Biochemist: The target is a peptidylprolyl isomerase from Rhodosorus marinus.

Target sequence: MAEIRDASEVRKALKEADDDEYVDASGDGGVKIRRLRAPREDQAAFGNVETPYVEVHYEGFLEENGDLFDSSRASGYPFVVLLGKGKVIAGWEVALQVLRLSEMAEVLIRSDYGYGEEENDDIPAGSTLKFIIEVLDVRSTPKPVSVAPMTTDADAKRLDEIRKQREEAARQREEDRKAAEEAKKKAAEAAAARLANKGQKGGKGKNKKKK

Starting binder: SRKKLREMMEYVMENIDRMDSEMLEKVIEEYGDLRGLPELRYLQFLSILVEALREGDEEGAERAKRHLREMYEKHR

A model of the two together, with the target as the first chain:
């Protein structure tokens, strides 16, 4: 397993964190966790060497642009992870030893804990990944995968809420970007107008005027 | 391991309509050391297909096959 911060310290920090706060789970900024929903029980189970099977629902996004590249919720089949064997990316090995049964969290994974500089499919080289992970079960033994998808009305509603939040955030970022572009354009036009002033000999200004 | 994922997917997709549960289990066992999220997800859908075939769940088998095709097209 990758070199990591003590998971019990990270879980304590998550309990004490503000709603919008990321906690550094790896100790080097490579895996950051923001709790979205607390576990039902403070001492709920978590992934470890004695209970290495963690069943999750997840959605994976590119941090750069918010694009969804993978989702267990879309198929309705939960994903079962075996920890401690290098089967999943290092960021998941770190996060799933921290998160507790019934907890839901946003997990930021720097590329060296993800897919690194290797470009694949929908994931550009060097990508930071964001996962929304819900822990459904933690156990010591494997469990047969259900042959029928299990998507409840509550799951569908929550997926819609997450999608709406992402759409609103993306729309706000685009509005902010357009406003910044328009402001820059207006500033450039004003600067050009000042430079075009006639009859001036000291059109030098000292260096720059403001900002 | 992505190369091995593509190898497994190509074999399965070429033969999917004539594979029974025993043939699929041999594929799962042969590629059981794969690592990575797409790799493990594909193996999971193969296991779902195996279970559906054993139970005679024709609708479950077709759902699993659809997901296997979708993953093949995404990662080929």
């Amino acid at each position: 397993m990758a070199e990591i911060r003590d998971a019990s310290e990270v879980r304590k920090a998550l309990k004490e964190a503000d709603d919008d706060e990321y906690v550094d789970a790896s100790g080097d900024g490579g895996v950051k966790i923001r709790r979205l929903r607390a576990p039902r029980e403070d001492q709920a189970a978590f992934g470890n060497v004695e209970t290495p099977y963690v069943e999750v629902h997840y959605e994976g996004f590119l941090e750069e642009n918010g694009d969804l590249f993978d989702s267990s919720r879309a198929s309705g089949y939960p994903f079962v992870v075996l920890l401690g064997k290098g089967k999943v990316i290092a960021g998941w090995e770190v996060a799933l030893q921290v998160l507790r049964l019934s907890e839901m969290a946003e997990v930021l994974i720097r590329s060296d804990y993800g897919y690194g500089e290797e470009e694949n499919d929908d994931i550009p080289a060097g990508s930071t990944l964001k996962f929304i992970i819900e822990v459904l079960d933690v156990r010591s033994t494997p469990k047969p995968v259900s042959v029928a998808p299990m998507t409840t009305d509550a799951d569908a509603k929550r997926l819609d809420e997450i999608r709406k939040q992402r759409e609103e955030a993306a729309r706000q970022r685009e509005e902010d970007r357009k406003a910044a572009e328009e402001a820059k354009k207006k500033a450039a036009e004003a600067a050009a107008a000042r430079l075009a002033n006639k009859g001036q000999k000291g059109g030098k200004g000292k260096n720059k005027k403001k900002k | 391991s992505r190369k091995k994922l593509r190898e497994m997917m190509e074999y399965v997709m070429e033969n999917i309509d004539r594979m029974d549960s025993e043939m699929l289990e041999k594929v799962i066992e042969e590629y059981g050391d794969l690592r990575g999220l797409p790799e493990l997800r594909y193996l999971q859908f193969l296991s779902i297909l195996v279970e559906a075939l054993r139970e005679g769940d024709e609708e479950g088998a077709e759902r699993a096959k659809r997901h296997l095709r979708e993953m093949y097209e995404k990662h080929r």

Structural biologist: All structures and binding changes here are computed, not measured.

Biochemist: How would binding shift if the binder took on Arg41→Lys?

Structural biologist: It is predicted to strengthen, so this becomes the parent sequence. In binder helix 3, arginine lies against the target's Tyr58 and Phe79. Lysine instead forms a salt bridge with Asp70 and a hydrogen bond to the Ser71 backbone. Its compact charged tip probably fits that polar spot better.

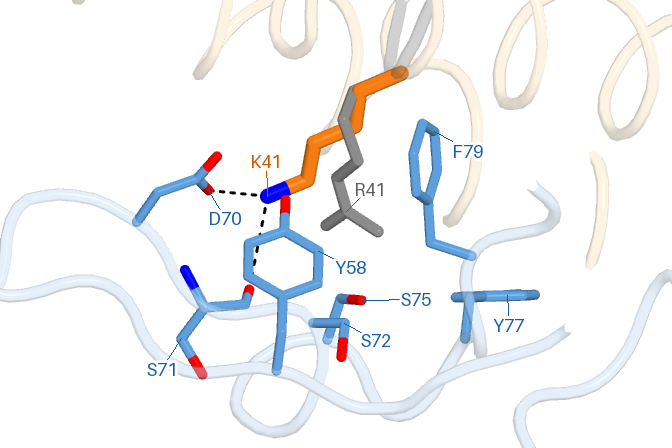
Arg41→Lys near Tyr58, Asp70, Ser71 and Phe79, with the old side chain gray, the new one orange and target residues blue. These views use one predicted model apiece and draw its polar contacts as dashes; the text counts only contacts that most of the models share.

Biochemist: Quick check on Ile48→Arg: gain, loss or wash?

Structural biologist: A large predicted loss. This helix 3 isoleucine nestles among the target's Tyr77, Val145 and Val147. Arginine keeps Tyr77 and takes over binder Gln44's hydrogen bond to the target's Pro78 backbone, but leaves both valines. That patch seems to need hydrophobic cover.

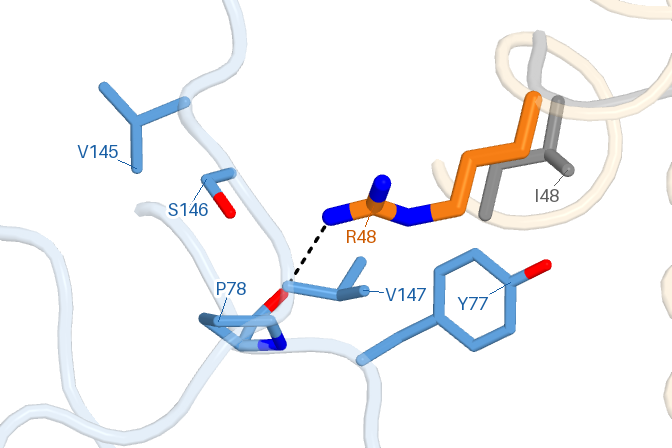
Ile48→Arg beside the target's Tyr77, Pro78, Val145 and Val147.

Biochemist: Is Arg63→Asp predicted to improve on the parent sequence?

Structural biologist: No, it is a step backward. From helix 4, arginine hydrogen-bonds to the target's Tyr77 and Val147 backbone and rests on Pro149. Aspartate keeps only the Tyr77 bond, probably because it is short and cannot donate to a backbone carbonyl.

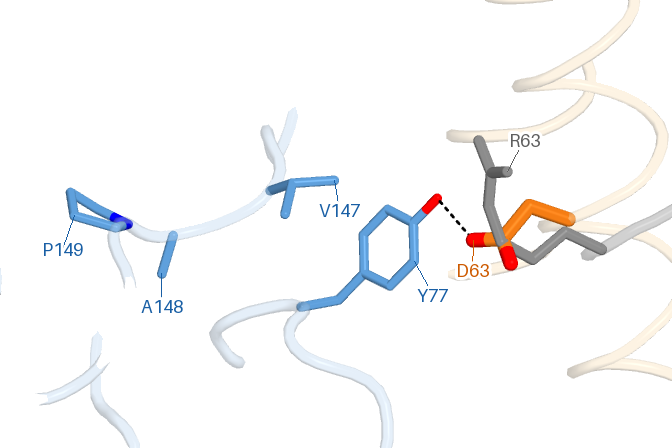
Arg63→Asp near the target's Tyr77, Val147 and Pro149.

Biochemist: Choose a label for Gly36→His + Leu37→Val: beneficial, detrimental or neutral.

Structural biologist: Strongly detrimental in the prediction, with no reliable bound arrangement. The loop glycine pairs backbone to backbone with the target's Lys87, while the leucine in helix 3 contacts Tyr58, Phe79, Trp92 and Phe131. Histidine might crowd the loop, or valine might underfill the aromatic pocket.

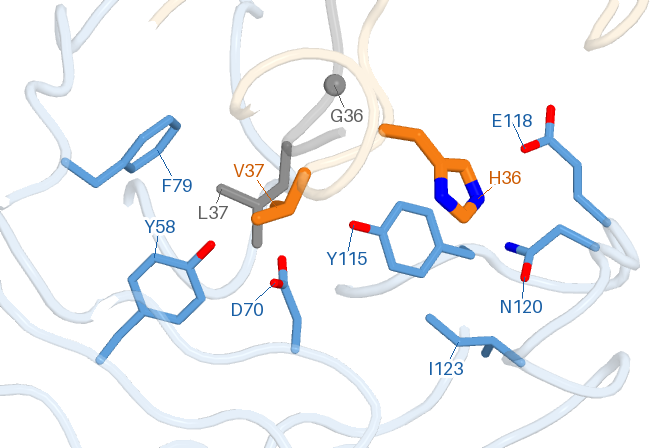
Gly36→His + Leu37→Val with the target's Tyr58, Phe79 and Tyr115.

Biochemist: Could Lys41→Ile boost affinity?

Structural biologist: No, predicted binding falls sharply, and the binder's placement becomes uncertain. Isoleucine can make neither of lysine's links to the target's Asp70 and Ser71, which suggests these matter despite the aromatic rings nearby.

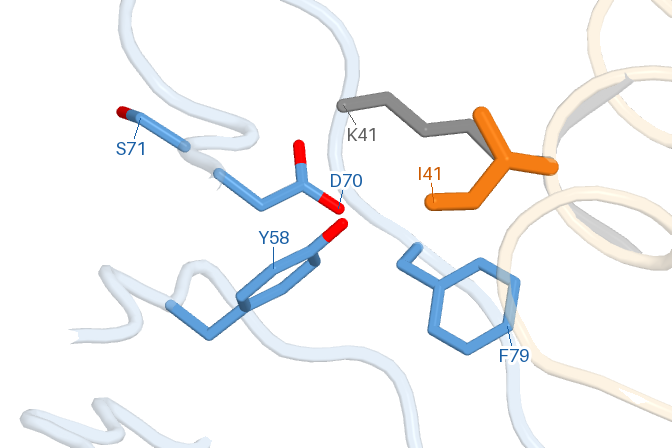
Lys41→Ile near the target's Asp70, Ser71 and Phe79.

Biochemist: How should Gln44→Ile + Glu51→Trp rank against the parent sequence?

Structural biologist: Far below, by prediction, with no dependable docking. Both sit in helix 3. Glutamine hydrogen-bonds to the target backbone at Pro78 and Val80 and leans on Phe79, while glutamate touches Val147. Isoleucine cannot make those bonds and tryptophan may be too bulky, so either could be responsible.

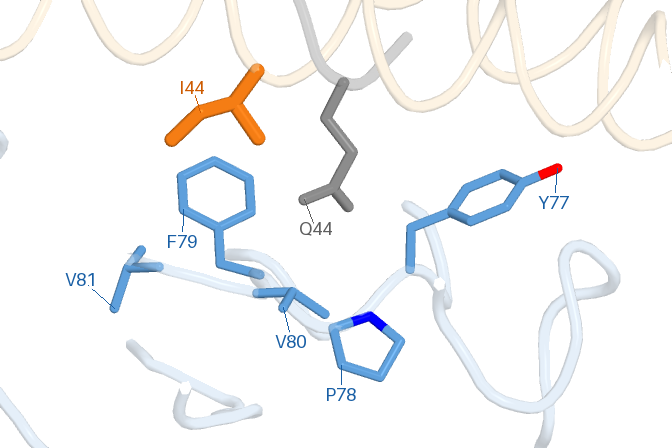
Gln44→Ile beside the target's Pro78, Phe79 and Val80.

Biochemist: How would binding shift with Lys41→Glu?

Structural biologist: It is expected to weaken greatly, and no convincing complex emerges. A negative charge replaces the positive one paired with the target's Asp70, plausibly turning attraction into repulsion.

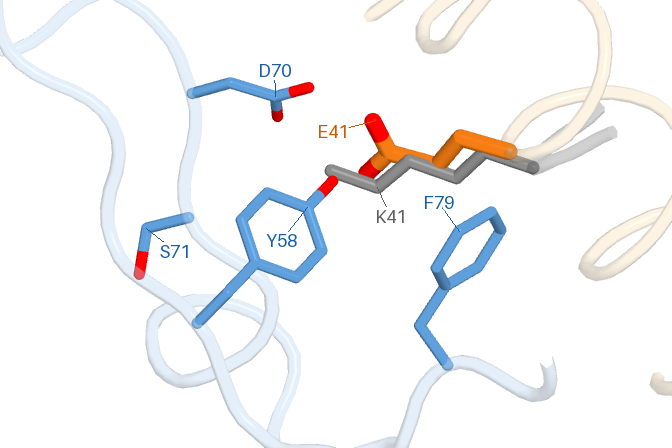
Lys41→Glu near the target's Asp70 and Ser71.

Biochemist: Ala52→Val + Glu55→Val: gain, loss or wash?

Structural biologist: A heavy computed loss, leaving the binding mode unresolved. In helix 3, alanine sits against the target's Val147, which glutamate only grazes. Branched valines could crowd that contact or destabilize the helix, but the contacts don't settle it.

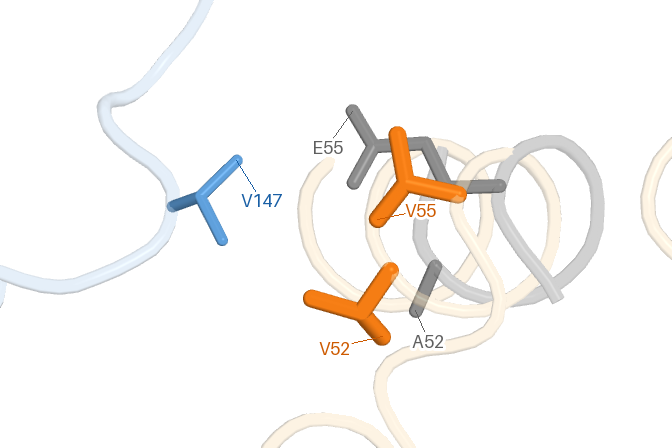
Ala52→Val + Glu55→Val beside the target's Val147.

Biochemist: Is Lys41→Leu + His75→Lys a predicted improvement?

Structural biologist: No, a long step backward, without a trustworthy placement. Leucine cannot bond to the target's Asp70 or Ser71, and the histidine, in helix 4, only brushes Asp121. The earlier variants point to losing the charge at binder position 41, though this pair doesn't isolate it.

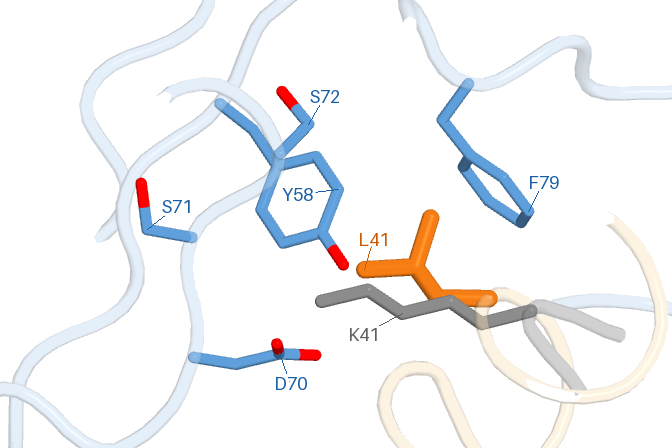
Lys41→Leu near the target's Asp70, Ser71 and Phe79.

Biochemist: Which label fits Met13→Tyr + Arg35→Ser?

Structural biologist: Detrimental, as modelled. Neither residue at position 13, in helix 1, steadily touches the target. The loop arginine lies along the target's Gly86 and Lys87, whereas serine reaches only Lys87, and binder Gly32 loses its backbone hydrogen bond to that lysine. A looser loop contact is plausible, though tyrosine could affect the fold.

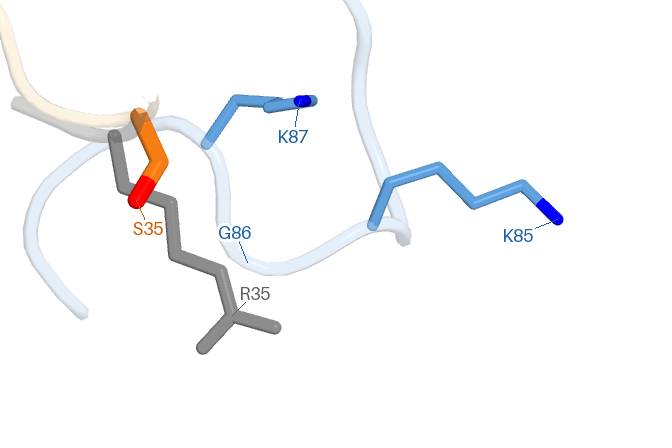
Arg35→Ser beside the target's Lys85, Gly86 and Lys87.

Biochemist: Could Glu55→Gln + Gly60→Ala boost affinity?

Structural biologist: Yes, predicted binding rises, and this variant becomes the parent sequence. Both positions, in helices 3 and 4, go from skimming the target's Val147 to packing against it, although binder Gln44 loses its bond to the target's Val80 backbone. Removing a charge and adding a methyl group may both suit a hydrophobic neighbor.

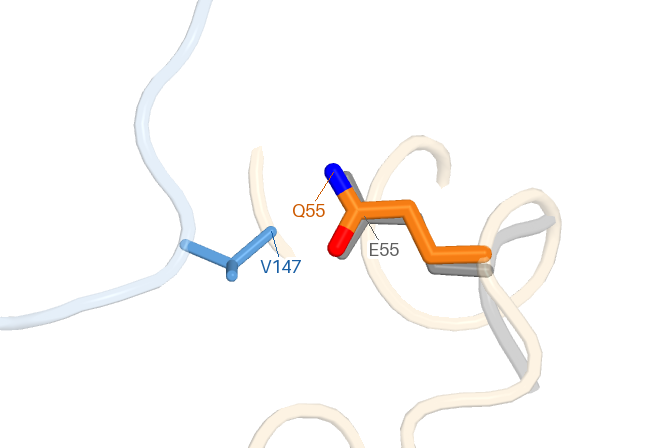
Glu55→Gln beside the target's Val147.

Biochemist: Where does Arg2→Trp + Leu40→Ile rank?

Structural biologist: Below the parent sequence in predicted binding. In helix 1, arginine's salt bridge with the target's Asp121 gives way to a faint tryptophan contact with Asn120. Isoleucine, in helix 3, keeps leucine's partners, the target's Phe79 and Lys87. Other contacts come and go, but the missing salt bridge is a likely cost.

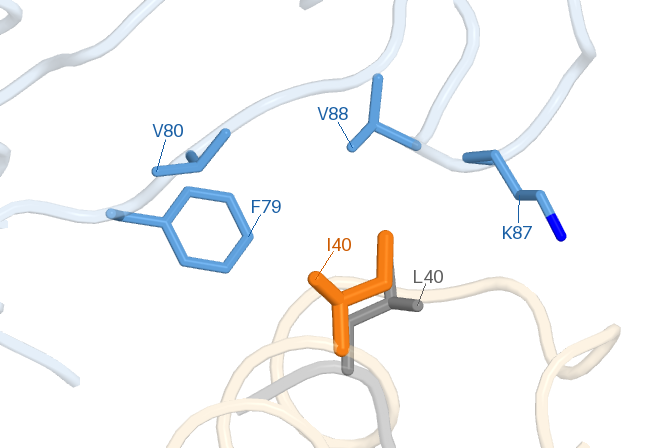
Leu40→Ile between the target's Phe79 and Lys87.

Biochemist: What would His67→Asn + Lys74→Asn do to binding?

Structural biologist: The prediction is weaker binding. Along helix 4, histidine rests on the target's Ser75 and Tyr77, and lysine hydrogen-bonds to the Phe69 backbone. Binder Asn67 hardly reaches its partners and Asn74 has no lasting contact, so both may be too small.

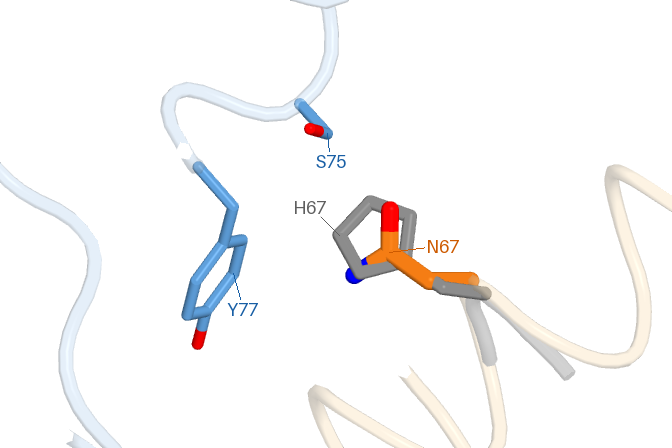
His67→Asn beside the target's Ser75 and Tyr77.

Biochemist: Gain, loss or wash for Gln44→Thr + Glu51→Leu?

Structural biologist: A large predicted loss. Leucine preserves glutamate's contacts with the target's Val145 and Val147. Threonine drops glutamine's hydrogen bond to the Pro78 backbone and scarcely meets Phe79. That suggests binder position 44 needs reach as well as polarity, though neither substitution is seen alone.

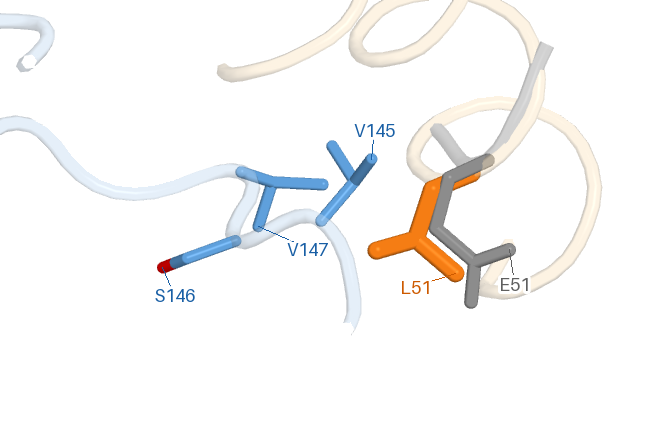
Glu51→Leu beside the target's Val145 and Val147.

Biochemist: Is Leu37→Lys + Leu40→Ser expected to improve on the parent sequence?

Structural biologist: No, it falls far behind. Lysine abandons the target's Phe79, Trp92 and Phe131 for a salt bridge with Glu118, while serine loses Lys87 and only grazes Phe79. Binder Lys74 gains a salt bridge to the target's Asp122, but ion pairs apparently cannot replace this hydrophobic packing.

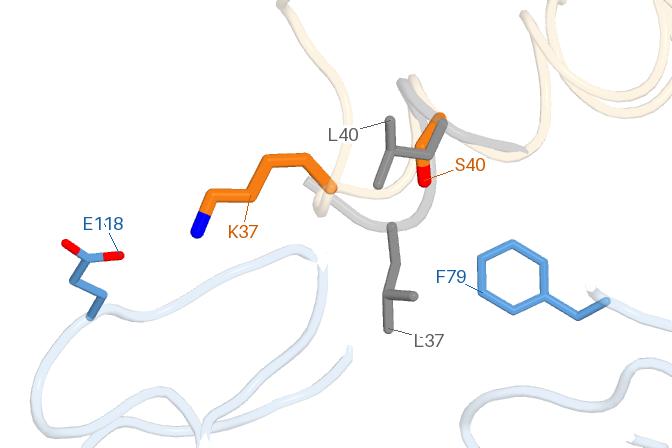
Leu37→Lys + Leu40→Ser with the target's Phe79 and Glu118, the old binder overlaid on the new pose.

Biochemist: Beneficial, detrimental or neutral for Arg6→Tyr + Lys74→Tyr?

Structural biologist: Detrimental, by prediction. In helix 1, arginine's salt bridge with the target's Asp121 becomes a hydrogen bond. In helix 4, tyrosine trades lysine's bond to the target's Phe69 backbone for hydrogen bonding and packing with Asp122. This acidic loop probably prefers positive partners.

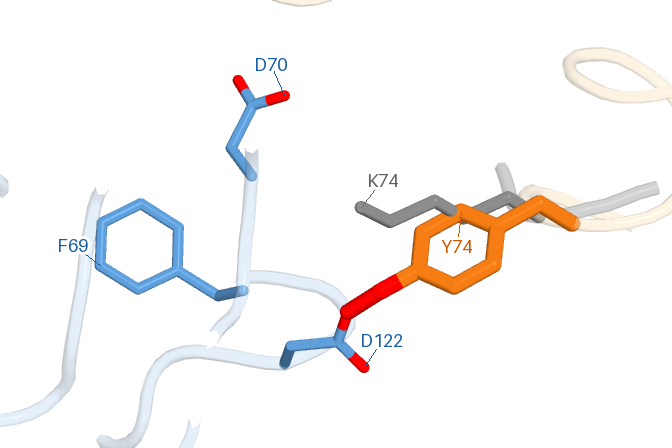
Lys74→Tyr near the target's Phe69, Asp70 and Asp122.

Biochemist: Could Leu37→Ile + Ala64→Leu boost affinity?

Structural biologist: Yes, modelled binding improves, and both are kept. Isoleucine retains the target's Phe79 and Trp92 and exchanges Phe131 for Val88. In helix 4, leucine reaches the target's Tyr77, where alanine has no steady contact. Binder Gln44 switches its backbone partner from Pro78 to Val80, and other contacts shift too. Fuller hydrophobic packing may explain the gain, but neither substitution can take sole credit.

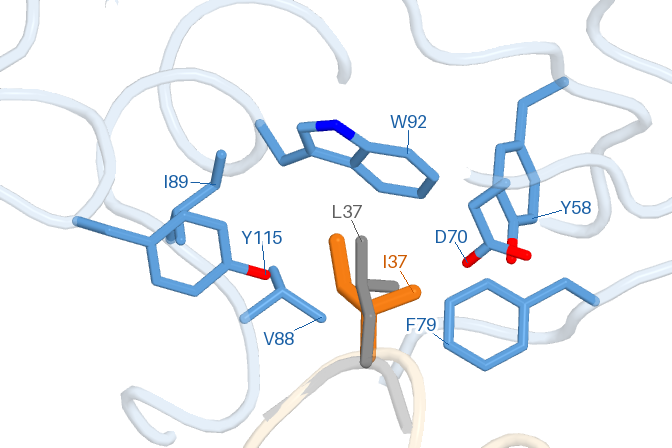
Leu37→Ile among the target's Phe79, Val88 and Trp92.

Biochemist: Which design is best overall?

Structural biologist: That last variant, carrying Leu37→Ile + Arg41→Lys + Glu55→Gln + Gly60→Ala + Ala64→Leu. It has a confidently modelled interface and is predicted to bind far better than the start.

Final binder: SRKKLREMMEYVMENIDRMDSEMLEKVIEEYGDLRGIPELKYLQFLSILVEALRQGDEEAAERLKRHLREMYEKHR

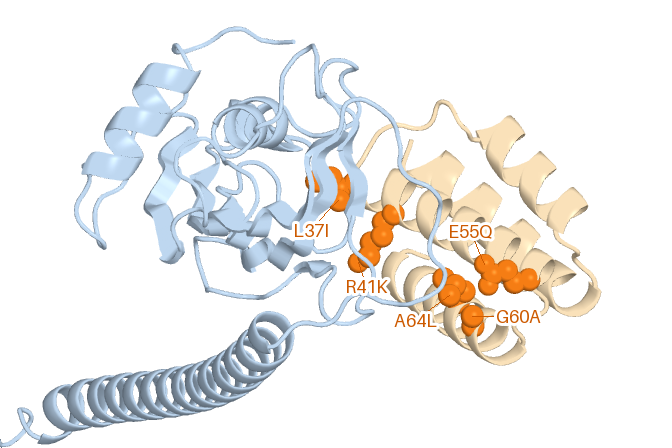
The whole final complex, with the target pale blue, the binder pale orange and side chains that differ from the start as orange spheres.

Biochemist: What does this target want from a binder?

Structural biologist: The predictions favor hydrophobic packing with well-placed polar anchors. Binder Ile37 and Leu40 cover the area around the target's Phe79, while binder Ile48, Ala60 and Leu64 cover the patch formed by Tyr77, Val145 and Val147. Binder position 41 needs a positive charge, preferably lysine, for the target's Asp70, and glutamine at 44 reaches the target backbone.

Around these, the predictions favor binder Arg2 and Arg6 facing the target's Asp121, Arg35 and Gly36 along its Lys87 loop, and Arg63, His67 and Lys74 on helix 4. They argue against neutral or acidic residues at 41, charge at 37 or 48, and shortening side chains that reach for hydrogen bonds. Only the preferences at 41, 48 and 63 rest on single substitutions, so the others are more tentative.